Student: The target is a YlbF family regulator from a Syntrophomonadaceae bacterium, and the binder is an antibody Fv.

Target sequence: MSTNPYDNAHELSRSILQSEIFNNYLQTKKELDRKPASRDKVLEFRNRQMVVNRAHVTGEEVPADFIRQLSLDFAKLNQEKDIAAFFNAEAEFINMFNDIQEIIRQSIDKVLSE

Starting design: VH: QVQLQESGPGLVAPSQSLSITCTVSGFSLALNDVNWVRQPPGKGLEWLGMIYFFGITEYNSALKSRLSISKDNSKSQVFLKMNSLHTDDTARYYCARLPFGGLDYWGQGTTVTVSS VL: DIVLTQSPASLSASVGETVTITCRASGNINNELAWYQQKQGKSPQLLVYYANKLEDGVPSRFSGSGSGTQYSLKINSLQPDDFGSYYCQHQYSSPTFGGGTKLEIK

Predicted structure:
């Protein structure tokens, strides 16, 4: 294995792309894409989520009713099996990715903090 | 095997701050809202606030100035902080999950007594 | 904020009876109402959500009904295990709980 961190980053990327977690995520996305009505619900939800995320970052206020409705709609979407499978697979992938980043961060922090 | 477990200080002096940790397992904080509820001895349930799965918080308006809720998705932990404690804040504190329409799983609760 | 008023505040009933607990909202809550049971010394347990949907594992002798500002929890054929406190809660705006109903057997 190379001591070059850039070469190892490419190997890590291949490992992530070959993982069961990532491939399950891809598979759930393919299944969702085969159902335009379900896919469109997810896209519409994501657009509203983007509005809320932007307002939060910029400090703009969003009506409380809009925020509550967004949460309720997410719960309703998760009642559909294909949508729930997609969101669960996505969350699992994001968690794995964050775990990998934390491994790197902890190794560096340990050295710097003594 | 959805579980929530509260961990808090037990006894706290008036005017100090309360910190409670809710540790969850069997579900993702990235996909689920979590609420905080308290119950004074012999009294009813009082909603304190919540953190939405996407990270936005909402608080009981009467307590908003003293409350802070945050979370760490990677550690599966939700945090409640309450400042400027009074003896009236003596209660059992619960965290609970909100997937659709109701709080379906509750922790066992942790009792906090505010006393000198 | 929407206020939930539960009635009665306390209720005594015999095993086998049917009881109804009511929850009145100060404004329309569009069926976004849940019912909880809390036994002495235990955490609350969800019984009904979205006004009339029974949570998995809850006996069918429990049922919820209502709309708008008026909601009810009905318990058919009371069992000894049913005594305790019952709370309604809405999710329509800032969530609030009703004041509770203590159900005592006998």
């Amino acid at each position: 294995m190379s001591t070059n961190p850039y070469d190892n980053a490419h190997e890590l990327s291949r490992s992530i792309l070959q993982s069961e977690i990532f491939n399950n995520y891809l598979q759930t996305k393919k299944e969702l894409d085969r159902k335009p009505a379900s896919r469109d619900k997810v896209l519409e939800f994501r657009n509203r989520q983007m509005v809320v995320n932007r307002a939060h970052v910029t400090g703009e206020e969003v009506p409380a009713d809009f925020i509550r409705q967004l949460s309720l709609d997410f719960a309703k979407l998760n009642q559909e099996k294909d949508i729930a499978a997609f969101f669960n697979a996505e969350a699992e992938f994001i968690n794995m990715f964050n775990d990998i980043q934390e491994i790197i961060r902890q190794s560096i922090d340990k050295v710097l903090s003594e | 095997q959805v579980q929530l477990q509260e961990s808090g200080p037990g006894l706290v002096a008036p005017s100090q701050s309360l910190s409670i940790t809710c540790t969850v397992s069997g579900f993702s904080l990235a996909l689920n809202d979590v609420n905080w509820v308290r119950q004074p001895p012999g009294k009813g349930l009082e909603w304190l606030g919540m953190i939405y799965f996407f990270g936005i918080t909402e608080y009981n308006s009467a307590l908003k100035s003293r409350l802070s809720i945050s979370k760490d998705n990677s550690k599966s932990q939700v945090f409640l902080k309450m400042n400027s404690l009074h003896t009236d804040d003596t209660a059992r504190y619960y965290c609970a999950r909100l997937p659709f329409g109701g709080l379906d799983y509750w922790g066992q609760g942790t009792t906090v007594t505010v006393s000198s | 904020d929407i206020v939930l008023t539960q009635s009665p505040a306390s209720l005594s009933a015999s095993v086998g009876e049917t009881v109804t607990i009511t929850c009145r909202a100060s404004g329309n809550i569009n069926n976004e109402l849940a019912w909880y049971q809390q036994k002495q010394g235990k955490s609350p347990q969800l019984l009904v959500y979205y006004a009339n949907k029974l949570e998995d594992g809850v006996p069918s002798r429990f049922s919820g009904s209502g709309s708008g500002t008026q909601y009810s929890l009905k318990i058919n054929s009371l069992q000894p295990d049913d005594f305790g406190s019952y709370y309604c809660q809405h999710q329509y705006s800032s969530p609030t709980f009703g004041g509770g109903t203590k159900l005592e057997i006998k």

Where do they meet?

Tutor: On a helical surface that includes the target's I67, R68, S71, F74 and F87. Binder residues carry HC or LC, for heavy or light chain, and unprefixed residues are the target's; numbering is sequential along each chain. All structures and binding changes here are computed predictions, with no measurement to confirm them.

Student: Up, down, or flat: binding after HC L31W + HC F53W?

Tutor: Far down, by prediction. Originally HC L31 rests against F74, F87, N88 and A91, and HC F53 against F74. The variant cannot be placed reliably; two tryptophans may be too bulky for this patch.

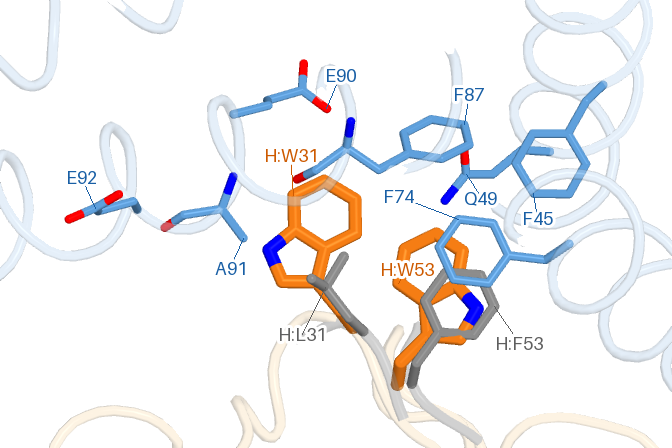
HC L31W + HC F53W laid onto the earlier pose near F74, F87 and A91, with old side chains gray, new ones orange and target residues blue. In every panel, a dashed line is a polar contact in that particular model; the text counts only contacts that most of the models share.

Student: What happens to binding when the binder carries HC F100Q + LC S94R?

Tutor: It is predicted to stay level. HC F100 lies against L72, A75 and K76, whereas glutamine hydrogen-bonds to Q79, perhaps compensating. LC R94 only grazes R68, to which the serine hydrogen-bonds.

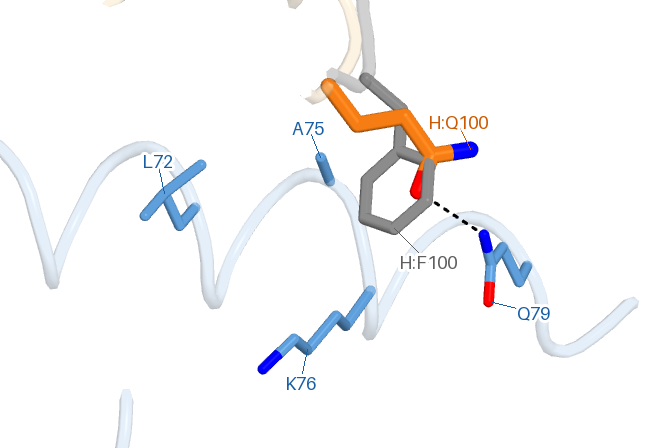
HC F100Q with L72, A75, K76 and Q79.

Student: What's the likely effect of HC F54L + LC E32I?

Tutor: A predicted loss in binding. Beforehand, HC F54 covers I67, L70 and S71, while LC E32 brushes L72. Leucine may cover less surface than the ring, but the variant has no dependable pose, and either substitution could be responsible.

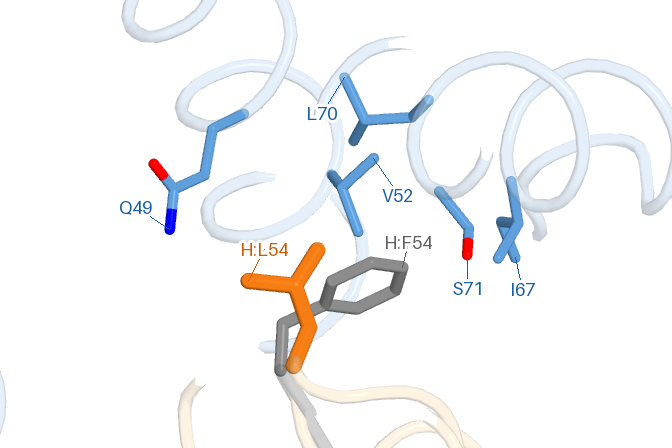
HC F54L with I67, L70 and S71.

Student: What consequence does HC L31M + HC D33G have for binding?

Tutor: Essentially none is predicted. Methionine, also nonpolar, retains F74, F87 and N88, though not A91. Glycine gives up the hydrogen bond from HC D33 to S71, suggesting that bond is dispensable.

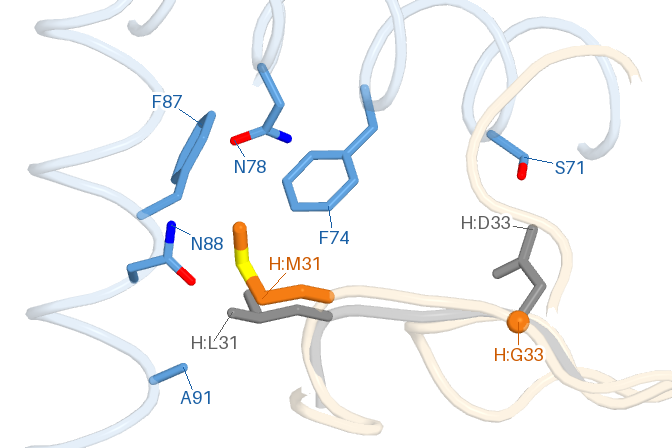
HC L31M + HC D33G with S71, F74, F87 and N88.

Student: Up, down, or flat after HC L31Q + HC I56S?

Tutor: Flat, as modelled, so the start remains the running best. HC Q31 keeps leucine's contacts with F74 and A91, loses N88 and hydrogen-bonds to the F87 backbone, which may offset its polarity. HC S56 still reaches I67.

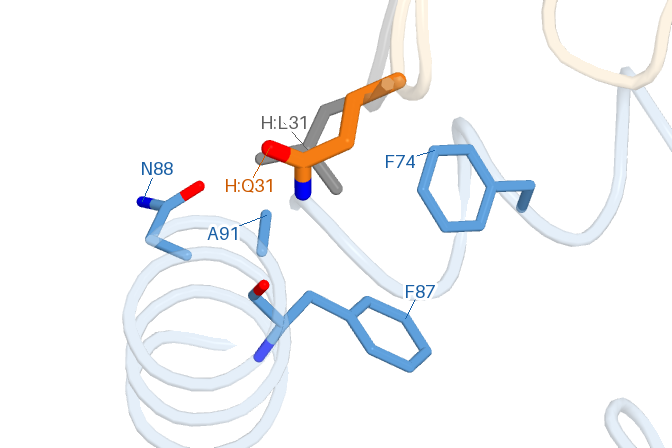
HC L31Q with F74, F87, N88 and A91.

Student: What happens with HC F53L + HC G101V?

Tutor: Predicted binding improves, and this becomes the running best. HC L53 sits against F74 just as phenylalanine does, so that contact needs no ring. HC V101 lightly touches L72, where glycine has no stable contact. These small differences don't reveal which substitution helps.

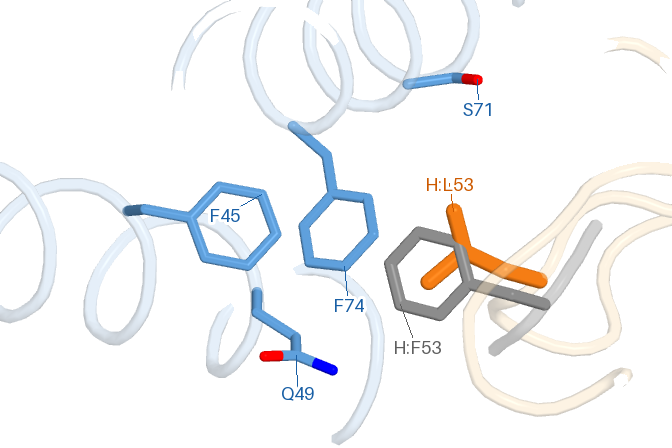
HC F53L with F45, Q49, S71 and F74.

Student: What's the likely effect of HC Y52W + HC F54T?

Tutor: A large predicted loss. In the running best, HC Y52 lies along I67, R68 and S71, and HC F54 now meets F45, Q49, L70 and S71. No trustworthy pose emerges for the variant. Tryptophan may crowd its neighbours, or threonine may leave a gap.

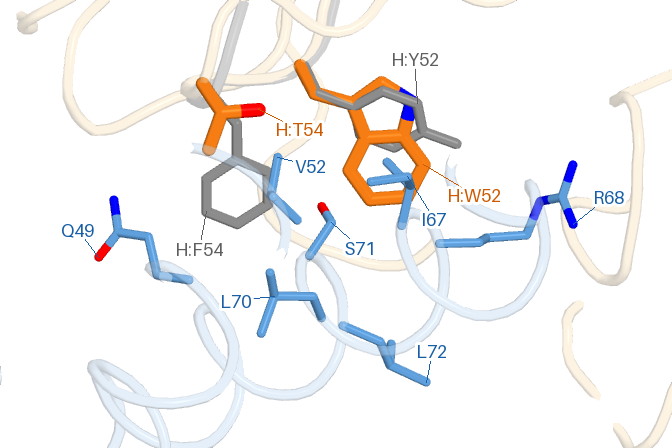
HC Y52W + HC F54T laid onto the earlier pose near I67, R68, L70 and S71.

Student: What consequence does HC Y52A + LC Y92W have?

Tutor: Computed binding becomes much weaker, and the pose is uncertain. Alanine removes the ring that meets I67, R68 and S71, a plausible cost. LC Y92 only skims R68 beforehand, but enlarging it could also hurt.

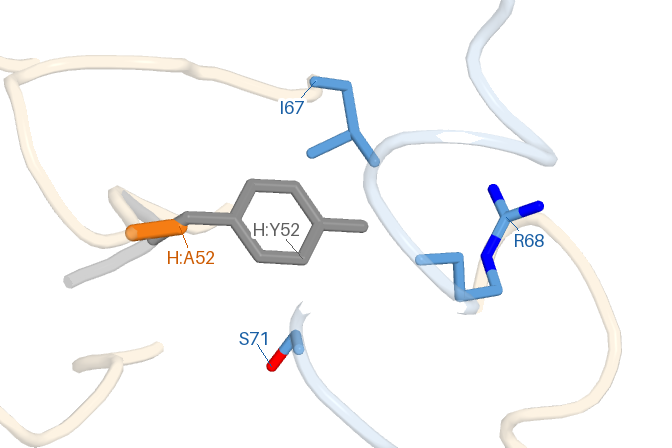
HC Y52A laid onto the earlier pose near I67, R68 and S71.

Student: Up, down, or flat after HC A30L + LC S93G?

Tutor: Up, by prediction, and both are carried forward. HC L30 reaches A91 and I94, nonpolar surface that alanine leaves unused. LC G93, like the serine, hardly touches R68, yet R68 changes partners: its salt bridge moves from HC E58 to LC E32, and LC Y92 settles against it. Either region could supply the gain.

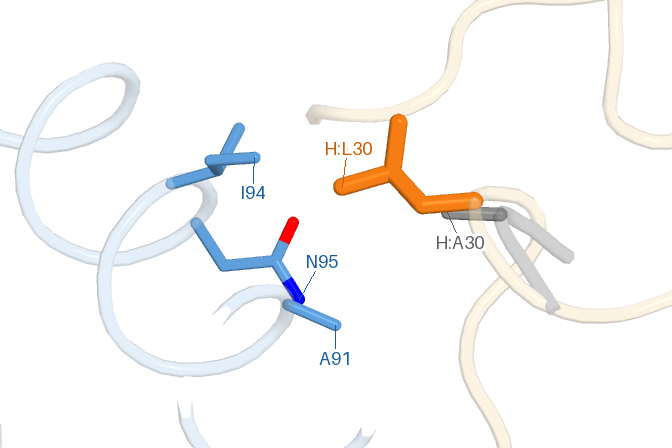
HC A30L with A91, I94 and N95.

Student: What happens when the binder carries HC L30S + LC E55A?

Tutor: Binding is expected to stay level, so the running best stands. Serine loses I94 and only grazes A91, while HC I56 loses V52. Neither LC E55 nor LC A55 holds a target contact. This cautions against crediting HC L30 alone for the previous trial.

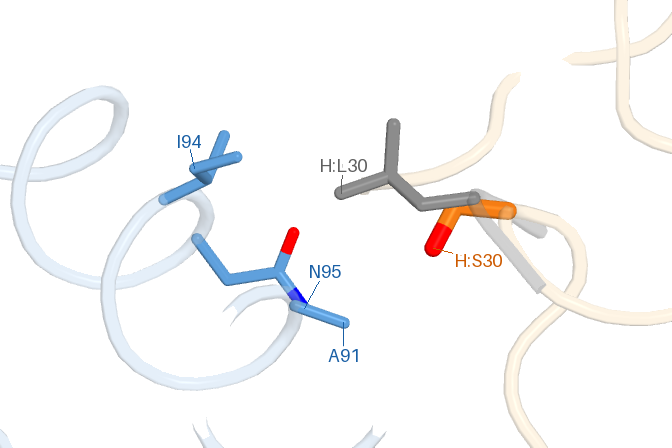
HC L30S with A91, I94 and N95.

Student: What's the likely effect of HC D33L + HC F100L?

Tutor: A large loss is predicted, with no reliable placement. The pair removes HC D33, which hydrogen-bonds to S71, and the ring over L72, A75 and K76. Earlier trials tolerate HC G33 and HC Q100, so leucine's shape or greasiness at either position may be the problem.

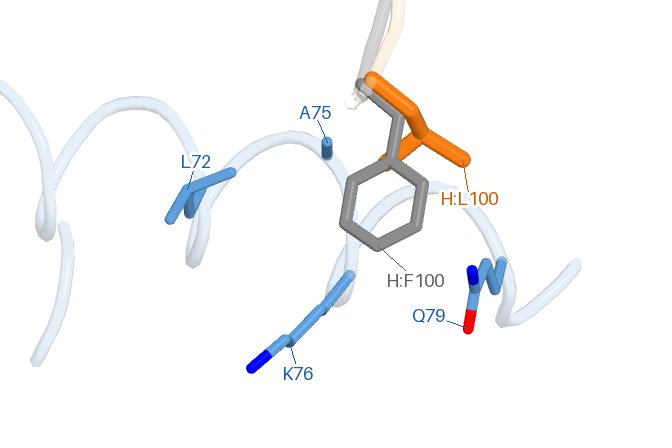
HC F100L laid onto the earlier pose near L72, A75 and K76.

Student: What consequence does HC S28R + HC F100I have?

Tutor: Modelled binding becomes weaker. HC R28 leans on E92, replacing serine's faint contacts with A91 and N95, and LC Q91 gains a backbone hydrogen bond to R68. But HC I100 keeps only A75; losing L72 and K76, without glutamine's bond to Q79, may outweigh those additions.

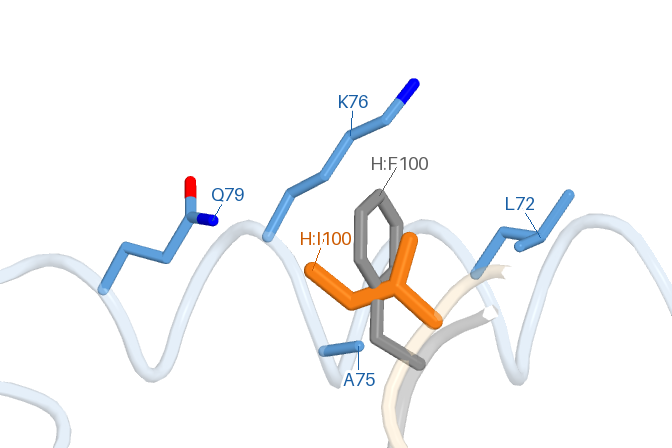
HC F100I with L72, A75, K76 and Q79.

Student: Up, down, or flat after HC L53Y + HC F54S?

Tutor: Far down, as computed. HC Y53 keeps F74 and adds F45, S71 and a hydrogen bond to Q49. HC S54, however, holds none of phenylalanine's contacts with F45, Q49, L70 and S71. The tyrosine apparently cannot replace the neighbouring ring.

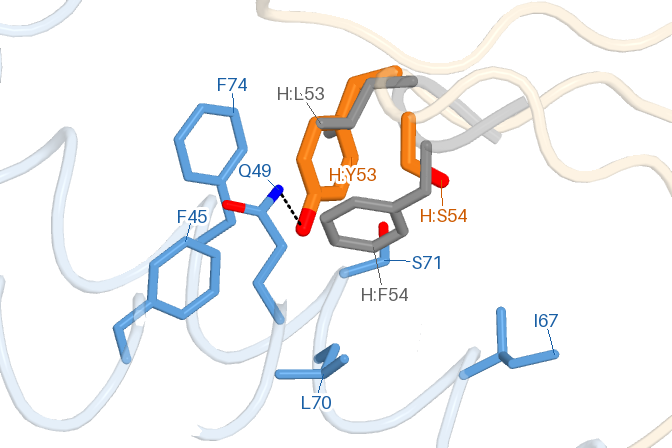
HC L53Y + HC F54S with F45, Q49, L70, S71 and F74.

Student: What happens with HC L31F + HC P99Q?

Tutor: Predicted binding deteriorates sharply. HC F31 touches the same residues as leucine, HC Q99 loses proline's slight contact with A75, and HC F100 slips off L72. The contacts hardly explain so large a drop. Proline's rigidity may support the loop, or phenylalanine may fit poorly.

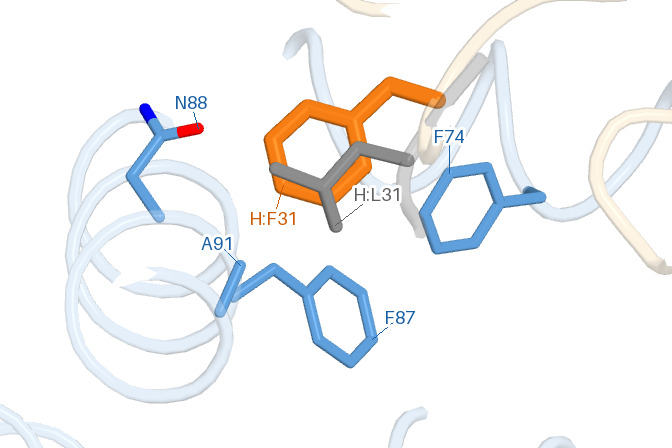
HC L31F with F74, F87, N88 and A91.

Student: What's the likely effect of HC D33S + HC I56V?

Tutor: A predicted gain, giving a new running best. Serine merely brushes S71 instead of hydrogen-bonding, and valine keeps I67 while dropping isoleucine's V52 and H56. Fewer contacts don't explain an improvement, though removing aspartate's charge might lower the cost of shedding water.

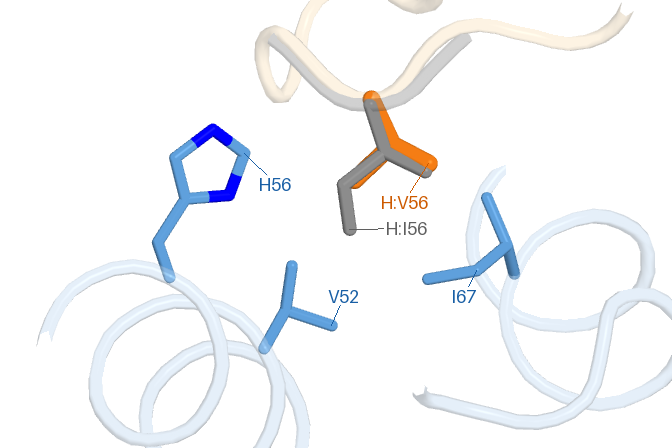
HC I56V with V52, H56 and I67.

Student: Which design is best overall?

Tutor: The one carrying HC A30L + HC D33S + HC F53L + HC I56V + HC G101V + LC S93G. It is predicted to bind far better than the start, with a confidently modelled interface.

Final design: VH: QVQLQESGPGLVAPSQSLSITCTVSGFSLLLNSVNWVRQPPGKGLEWLGMIYLFGVTEYNSALKSRLSISKDNSKSQVFLKMNSLHTDDTARYYCARLPFVGLDYWGQGTTVTVSS VL: DIVLTQSPASLSASVGETVTITCRASGNINNELAWYQQKQGKSPQLLVYYANKLEDGVPSRFSGSGSGTQYSLKINSLQPDDFGSYYCQHQYGSPTFGGGTKLEIK

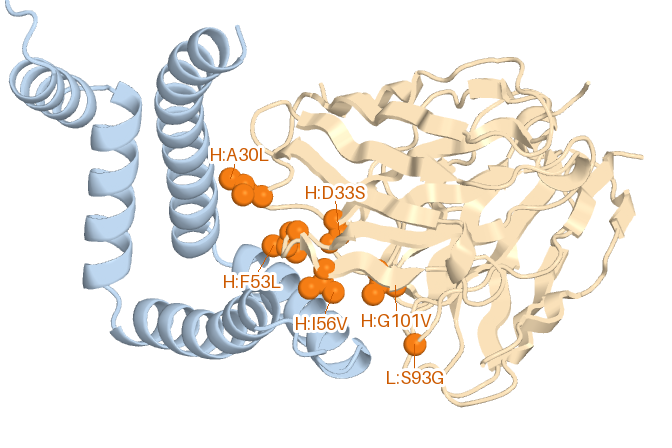
The final complex, with the target pale blue, the binder pale orange and side chains that differ from the start as orange spheres.

Student: What does this target want from a binder?

Tutor: The predictions favor well-fitted, mostly nonpolar coverage of its helices, although paired substitutions leave individual roles inferred. They favor keeping the rings of HC Y52, on I67, R68 and S71, and HC F54, on F45, Q49, L70 and S71; every trial replacing either fares worse. HC F100 covers L72, A75 and K76, with glutamine tolerated there.

Around F74 and F87 they favor medium-sized side chains, HC L53 and HC L31, the latter accepting methionine or glutamine. HC L30 extends to A91 and I94 but seems optional. Small HC S33 and HC V56 suit the best design, while acidic LC E32 and aromatic LC Y92 partner R68.

The predictions discourage large aromatics at HC positions 31 and 53, leucine at HC 33, leucine or isoleucine at HC 100, and glutamine in place of HC P99. They appear to reward fit over added bulk or extra contacts.